# Substitutions in an antibody Fv against a BFD-like [2Fe-2S]-binding domain

The target was a bacterial BFD-like [2Fe-2S]-binding domain-containing protein.

Target sequence: MIDLDTEICVCNSLTLKDIAECIKENNFTTLEELLENDICPMGDKCESCRDEGYHNDGLNLPMVLAMVKRKQI

Starting Fv, numbered sequentially along each chain: VH: QVQLVQSGAEVKKPGASVKVSCKASGYTVSYLLINWVRQATGQGLEWMGWINLYNGRTGYAQKFQGRVTMTRNTSISTAYMELSSLRSEDTAVYYCARLANGGSRNSKAYWGQGTTVTVSS VL: QSVLTQPPSVSAAPGQKVTISCSGSSSLIEKNLVSWYQQLPGTAPKLLIYDDNKRASGIPDRFSGSKSGTSATLGITGLQTGDEADYYCGTLDLSGEPRYVFGGGTKLTVL

Co-folded model of the target and the binder:
């Protein structure tokens, strides 16, 4: 069971729920769109956020995008 | 362009509390992480903590834990910082700011104009 | 508690170059991205440099940032009297609970 309050972006204190809502509201479909946006800023040099997840059990930005795309969240 | 506009100057007695507001305006402010930073006259910048405007999550500097409370009202894009049990040493200019937290390709920083809080008997 | 250390003051003549250092632990400097802020007298700070070496929008290229090991450096060339200000480095410390750390500040005097 996925905890929507899991912190994904520690730099900006954004949770899984927050990022998923930002992706949906702005129709982001690629990691590049999510990294480039000025609405919910994400790290672009933090490999943990991009590849491995930071402060969580491996949840990262590509996984959140995939979850939103698949309507899992 | 994002702007941060703070409430006006405050004069308080020792032992009182102060609550400073910071209104964010601009079309991309919903997810802002608002930092509170203070500066006593002739001194450096001192980070107090942060609050995320969207989700209300906070982080406080250890020095202020127990005396500071940060809140927000999402419908008016406003963050608040309340500091209790004021002492003369709390006399400072209080800023709200989005700081450059690293990692964003469009990293930007915005600072409010500052709010002078004077604590005197 | 980890701190960022800056010289209290630096000075140079107009047209000259100055560097301002910011040193700290590996967890503050090496493992994090360093930003630099300028505070002109009587004003709020503004961002000069982010991500160690990237200039903020509108900042002229005579301002530069670099980092080596546990030391970050702000460089200013072609000094102008309007550069007289306080300069702060800053990092987000993620070694424990996240916290933002400023250096003590450096007063630049242009003589």

All complexes were modeled, and the binding outcomes drawn from them were predictions, not measurements.

## Round 1: heavy T28I and R57K

Heavy T28I and R57K were predicted to impair binding severely. Thr28 in CDR-H1 had rested against target Asp38 and Ile39, while Arg57 in CDR-H2 had paired with target Glu7 and hydrogen-bonded to Ser13. The variant could not be placed reliably. Lysine may have lacked arginine's hydrogen-bonding reach, though neither substitution was tested alone.

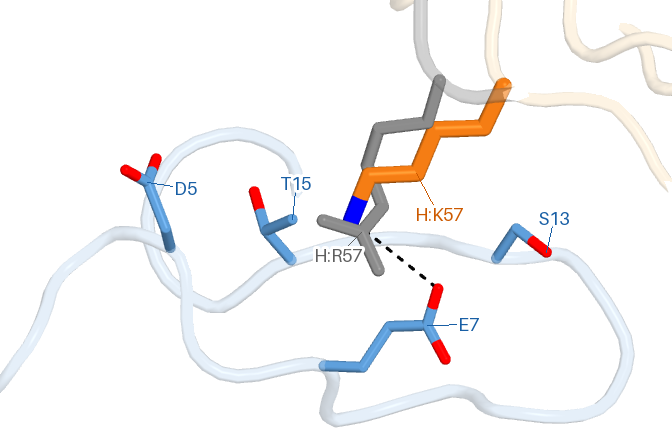
Heavy R57K, with the old side chain gray, the new one orange, and target Asp5, Glu7, Ser13 and Thr15 blue. The close-ups each come from a single predicted structure, whose polar contacts are dashed; the discussion ignores those that don't recur across predictions.

## Round 2: heavy N55D

With heavy N55D, the Fv was far less likely to bind, by the model. Asn55 in CDR-H2 had hydrogen-bonded to target Asp18 and the Ser13 backbone. No dependable complex emerged, plausibly because aspartate removed a donor and set a negative charge beside another.

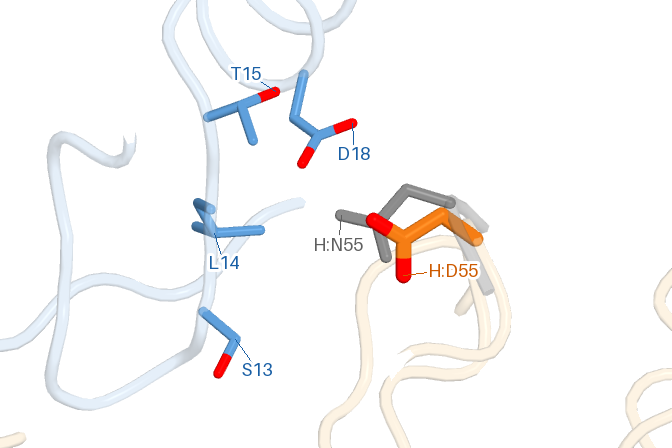
Heavy N55D beside target Ser13, Leu14, Thr15 and Asp18.

## Round 3: heavy N55Y and R105H

Combining heavy N55Y and R105H greatly impaired predicted binding. Arg105 in CDR-H3 had formed salt bridges with target Glu32, Glu36 and Asp44. The new contacts were uncertain, but a shorter, mostly neutral histidine probably served those acids poorly, and tyrosine may have crowded target Asp18.

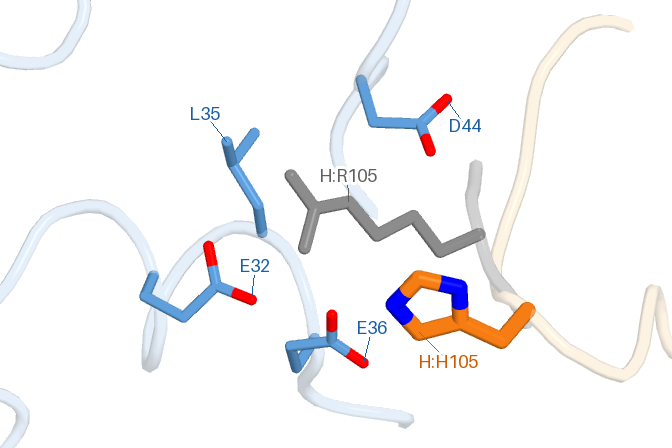
Heavy R105H, overlaid on the earlier pose, near target Glu32, Glu36 and Asp44.

## Round 4: heavy Y31N and Y54H

Heavy Y31N with Y54H made modeled binding much less likely. Tyr31 in CDR-H1 had covered target Leu14, Asp18, Cys22, Ile39 and Cys40, and heavy Tyr54 in CDR-H2 had hydrogen-bonded to target Glu21. The variant had no settled orientation, perhaps because the smaller residues could neither fill that surface nor reach the glutamate.

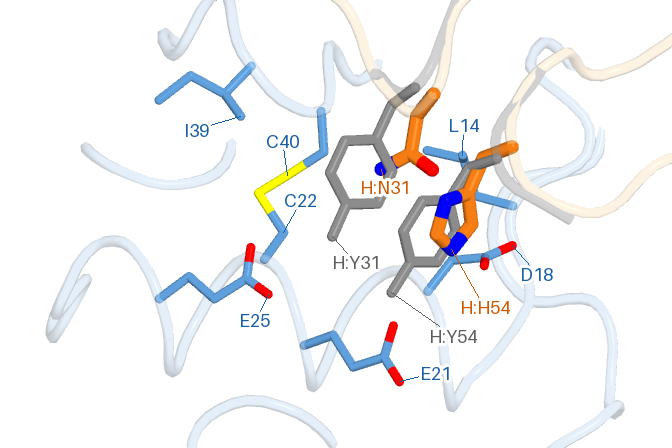
Heavy Y31N and Y54H with target Leu14, Asp18, Glu21, Cys22 and Ile39.

## Round 5: heavy Y31W and R105K

The pair heavy Y31W and R105K was predicted to impair binding. Aromatic character and charge were conserved, yet no trustworthy arrangement resulted. Tryptophan may have been too bulky near target Cys22, or lysine less able to span the target's acids.

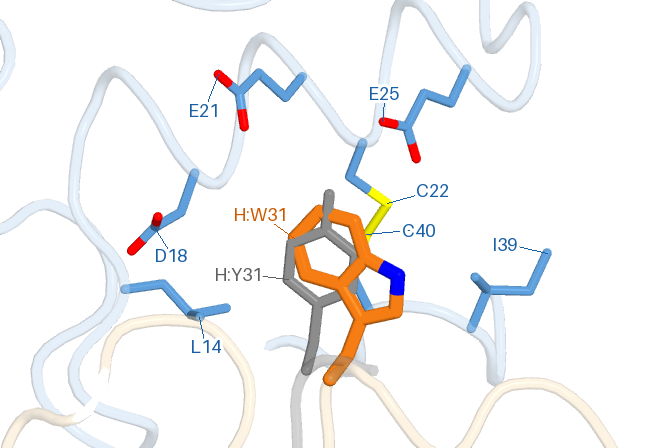
Heavy Y31W against target Leu14, Asp18, Cys22, Ile39 and Cys40.

## Round 6: heavy N55D and S104I

Heavy N55D plus S104I left the Fv far less likely to bind, by the model. Ser104 in CDR-H3 had only grazed target Pro41 through Asp44, and isoleucine's contacts were unresolved. N55D alone had been very damaging, so little could be inferred about S104I.

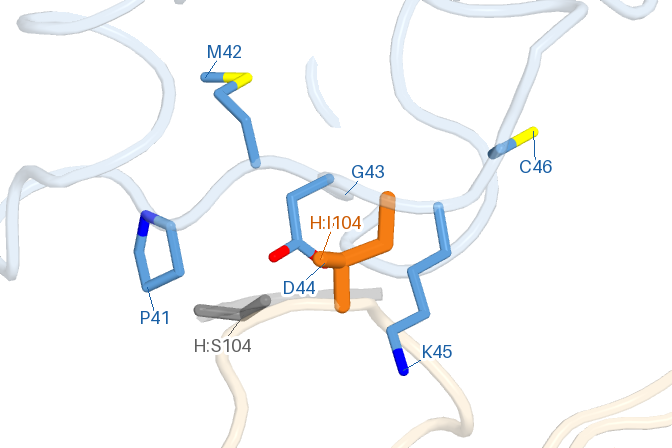
Heavy S104I, overlaid on the earlier pose, along target Pro41 through Cys46.

## Round 7: heavy T28N and light L94I

Heavy T28N and light L94I were predicted to improve binding, and this variant replaced the starting design as the running best. Heavy Asn28 kept threonine's contacts with target Asp38 and Ile39. In CDR-L3, Ile94 lost leucine's packing against target Val10 and its backbone hydrogen bond to target Tyr54, while light Pro98 met Val10 instead. This exchange did not clearly explain the gain.

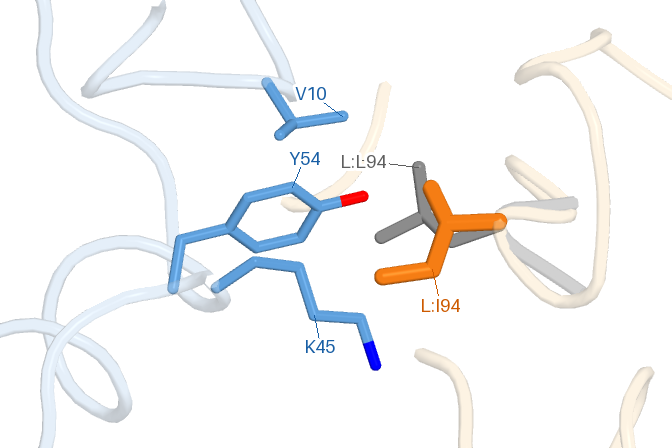
Light L94I near target Val10, Lys45 and Tyr54.

## Round 8: heavy N52L and R105Y

Introducing heavy N52L and R105Y sharply impaired predicted binding. Asn52 in CDR-H2 had hydrogen-bonded to the target Asn12 backbone, and heavy Arg105 had paired with target Glu32 and Glu36. No reliable complex remained, plausibly because leucine offered no polar group and tyrosine no charge.

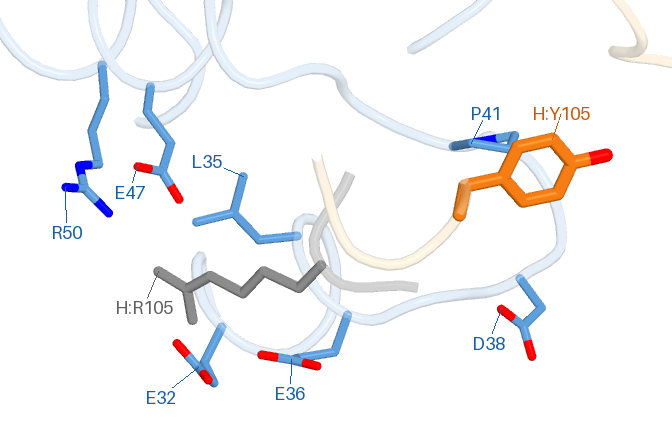
Heavy R105Y, overlaid on the earlier pose, near target Glu32, Leu35, Glu36 and Arg50.

## Round 9: heavy N28D and R57F

After heavy N28D and R57F, modeled binding was much less likely. The variant's placement was uncertain. Aspartate may have been repelled by target Asp38, which asparagine had touched, and phenylalanine could not replace arginine's salt bridge to target Glu7.

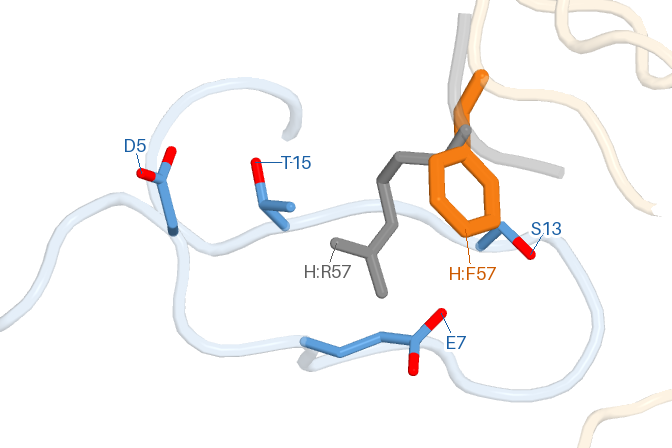
Heavy R57F beside target Asp5, Glu7, Ser13 and Thr15.

## Round 10: heavy N106R

Heavy N106R was predicted to impair binding. Asn106 in CDR-H3 had hydrogen-bonded to the target Glu36 backbone, whereas arginine found no lasting partner. Extra positive charge apparently could not replace that bond, even though light Asp51 also ceased to lie near the like-charged target Asp44.

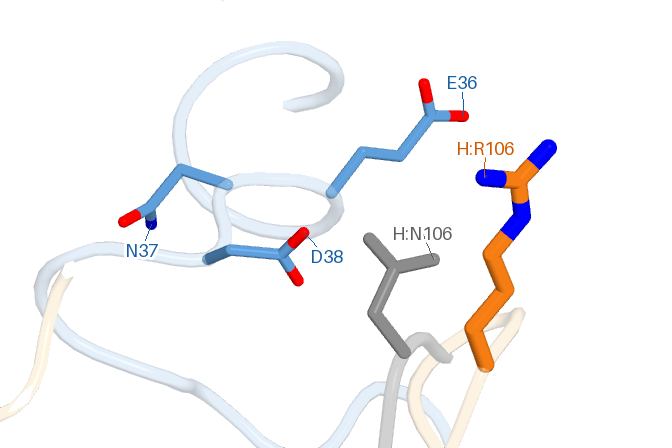
Heavy N106R near target Glu36, Asn37 and Asp38.

## Round 11: heavy N28K and N106S

Carrying heavy N28K and N106S, the Fv was less likely to bind, by the model. Lys28 traded packing against target Asp38 for a hydrogen bond to target Asn26. Ser106 kept the bond to target Glu36 and added one to Asp38. Elsewhere, heavy Asn101 lost its bond to the target Cys11 backbone and heavy Arg105 left target Leu35, possibly outweighing the gains.

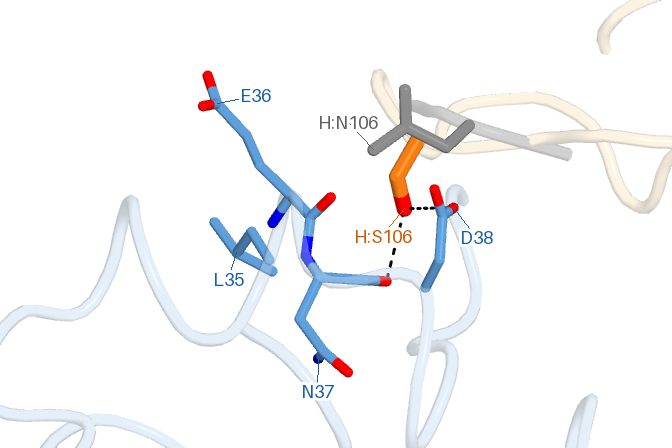
Heavy N106S along target Leu35 through Asp38.

## Round 12: heavy Y31F and L33N

Together, heavy Y31F and L33N impaired predicted binding. In CDR-H1, Asn33 touched target Asn12 as leucine had, but Phe31 lost tyrosine's contact with target Leu14. Heavy Arg57 also lost its hydrogen bond to target Ser13, suggesting a looser fit along that loop.

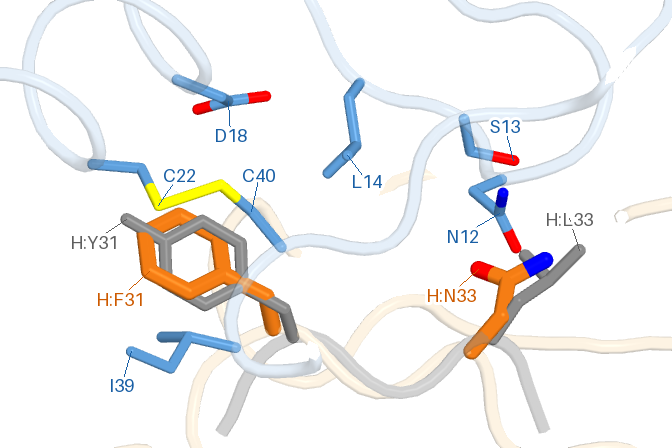
Heavy Y31F and L33N with target Asn12, Ser13, Leu14, Cys22 and Ile39.

## Round 13: heavy L33G and light D51S

Heavy L33G with light D51S made binding far less likely, by the model. Heavy Leu33 had leaned on target Asn12, and Asp51 in CDR-L2 had sat near target Asp44. No convincing complex emerged. Losing leucine's packing may have cost more than any relief of charge repulsion returned.

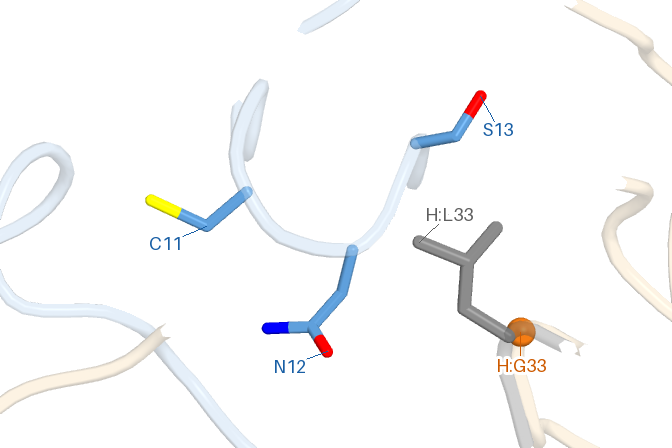
Heavy L33G, overlaid on the earlier pose, beside target Cys11, Asn12 and Ser13.

## Round 14: heavy G102Q

Heavy G102Q was predicted to improve binding and joined the running best. Gly102 in CDR-H3 had brushed target Cys11, Gly43 and Asp44, and glutamine only brushed Cys11. These faint contacts left the gain unexplained.

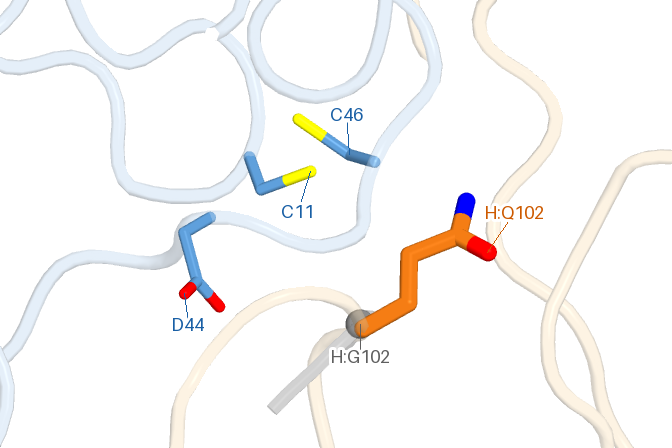
Heavy G102Q near target Cys11, Asp44 and Cys46.

## Round 15: light I94N

Light I94N was predicted to impair binding severely. In the running best, Ile94 now lay against target Val10, whereas asparagine merely skimmed target Val10, Ser48 and Tyr54. A polar amide probably made a poor partner for valine.

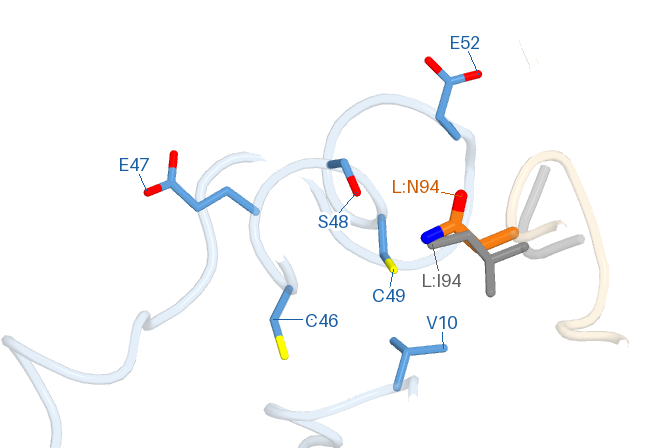
Light I94N near target Val10, Cys46 and Ser48.

## Round 16: heavy N52D and N101S

With heavy N52D and N101S, modeled binding became much less likely. Asn101 in CDR-H3 had by then only grazed target Cys11, while heavy Asn52 still bonded to the target Asn12 backbone. The new geometry was uncertain, but aspartate's inability to donate a hydrogen bond offered one explanation.

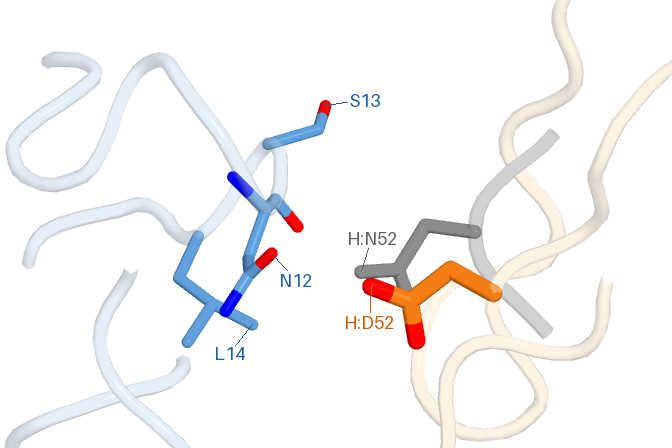
Heavy N52D beside target Asn12, Ser13 and Leu14.

## Round 17: heavy Y31F and N55S

Pairing heavy Y31F with N55S greatly impaired predicted binding. The variant could not be positioned with confidence. Serine may have been too short to link target Ser13 and Asp18 as asparagine had, and the loss of tyrosine's hydroxyl may also have mattered.

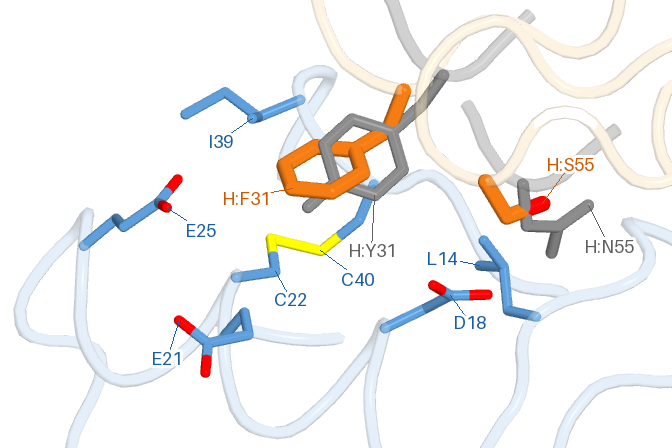
Heavy Y31F and N55S with target Leu14, Asp18, Cys22 and Ile39.

## Round 18: heavy N52Q and S104E

Heavy N52Q and S104E made the Fv more likely to bind, by the model, and both were kept. Gln52 retained the bond to the target Asn12 backbone and added packing against Ser13 and Leu14. Heavy Glu104 settled against target Pro41, which serine had only grazed.

Hydrogen bonds also appeared from heavy Tyr31 to the target Asp18 backbone, from heavy Arg98 to target Asn12, and between the backbones of heavy Gly103 and target Lys45, although light Ile94 left target Val10. The longer side chains may have tightened the fit, but neither could be credited alone.

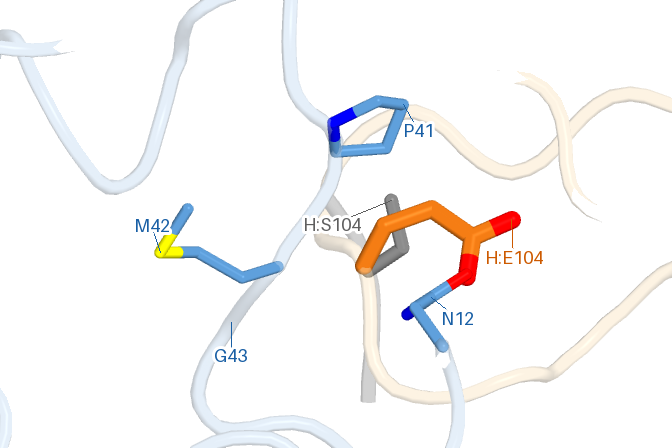
Heavy S104E near target Asn12, Pro41, Met42 and Gly43.

## The design with heavy T28N, N52Q, G102Q and S104E and light L94I

The round 18 variant was the overall best. By the model, it was far more likely to bind than the starting Fv, with moderate confidence in its interface.

Final sequence: VH: QVQLVQSGAEVKKPGASVKVSCKASGYNVSYLLINWVRQATGQGLEWMGWIQLYNGRTGYAQKFQGRVTMTRNTSISTAYMELSSLRSEDTAVYYCARLANQGERNSKAYWGQGTTVTVSS VL: QSVLTQPPSVSAAPGQKVTISCSGSSSLIEKNLVSWYQQLPGTAPKLLIYDDNKRASGIPDRFSGSKSGTSATLGITGLQTGDEADYYCGTLDISGEPRYVFGGGTKLTVL

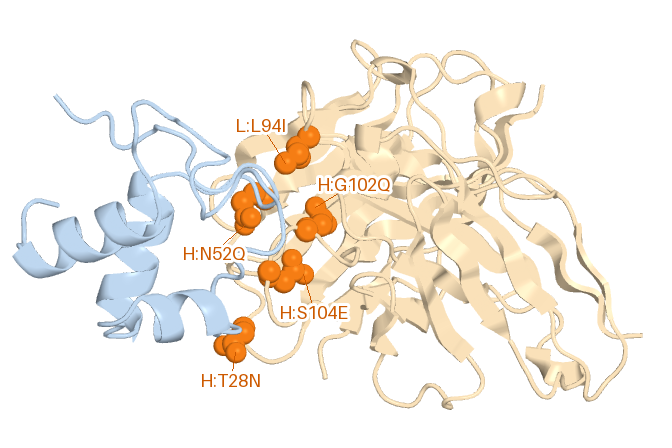
The whole final complex, with the target pale blue, the binder pale orange, and side chains that differ from the start as orange spheres.

## What the predictions favored

The heavy chain carried most of the interface. The predictions favored tyrosine at heavy 31 across target Leu14, Cys22 and Ile39, leucine at heavy 33 against target Asn12, and tyrosine at heavy 54 toward target Glu21. Neutral amides suited heavy 52, 55, 102 and 106, all of which hydrogen-bonded to the target backbone in the final model. Heavy Arg57, Arg105 and the untested Lys108 met the target's acids. Light 94 favored a hydrophobic side chain, which ended against target Cys11, Cys46 and Ser48.

The clearest things to avoid, each tested alone, were aspartate at heavy 55, arginine at heavy 106 and asparagine at light 94. Paired substitutions argued more tentatively against replacing heavy Tyr31, Leu33, Tyr54, Arg57 or Arg105, or placing leucine or aspartate at heavy 52. Although the target surface was acidic, the predictions favored keeping established salt bridges and well-placed amides over adding positive charge.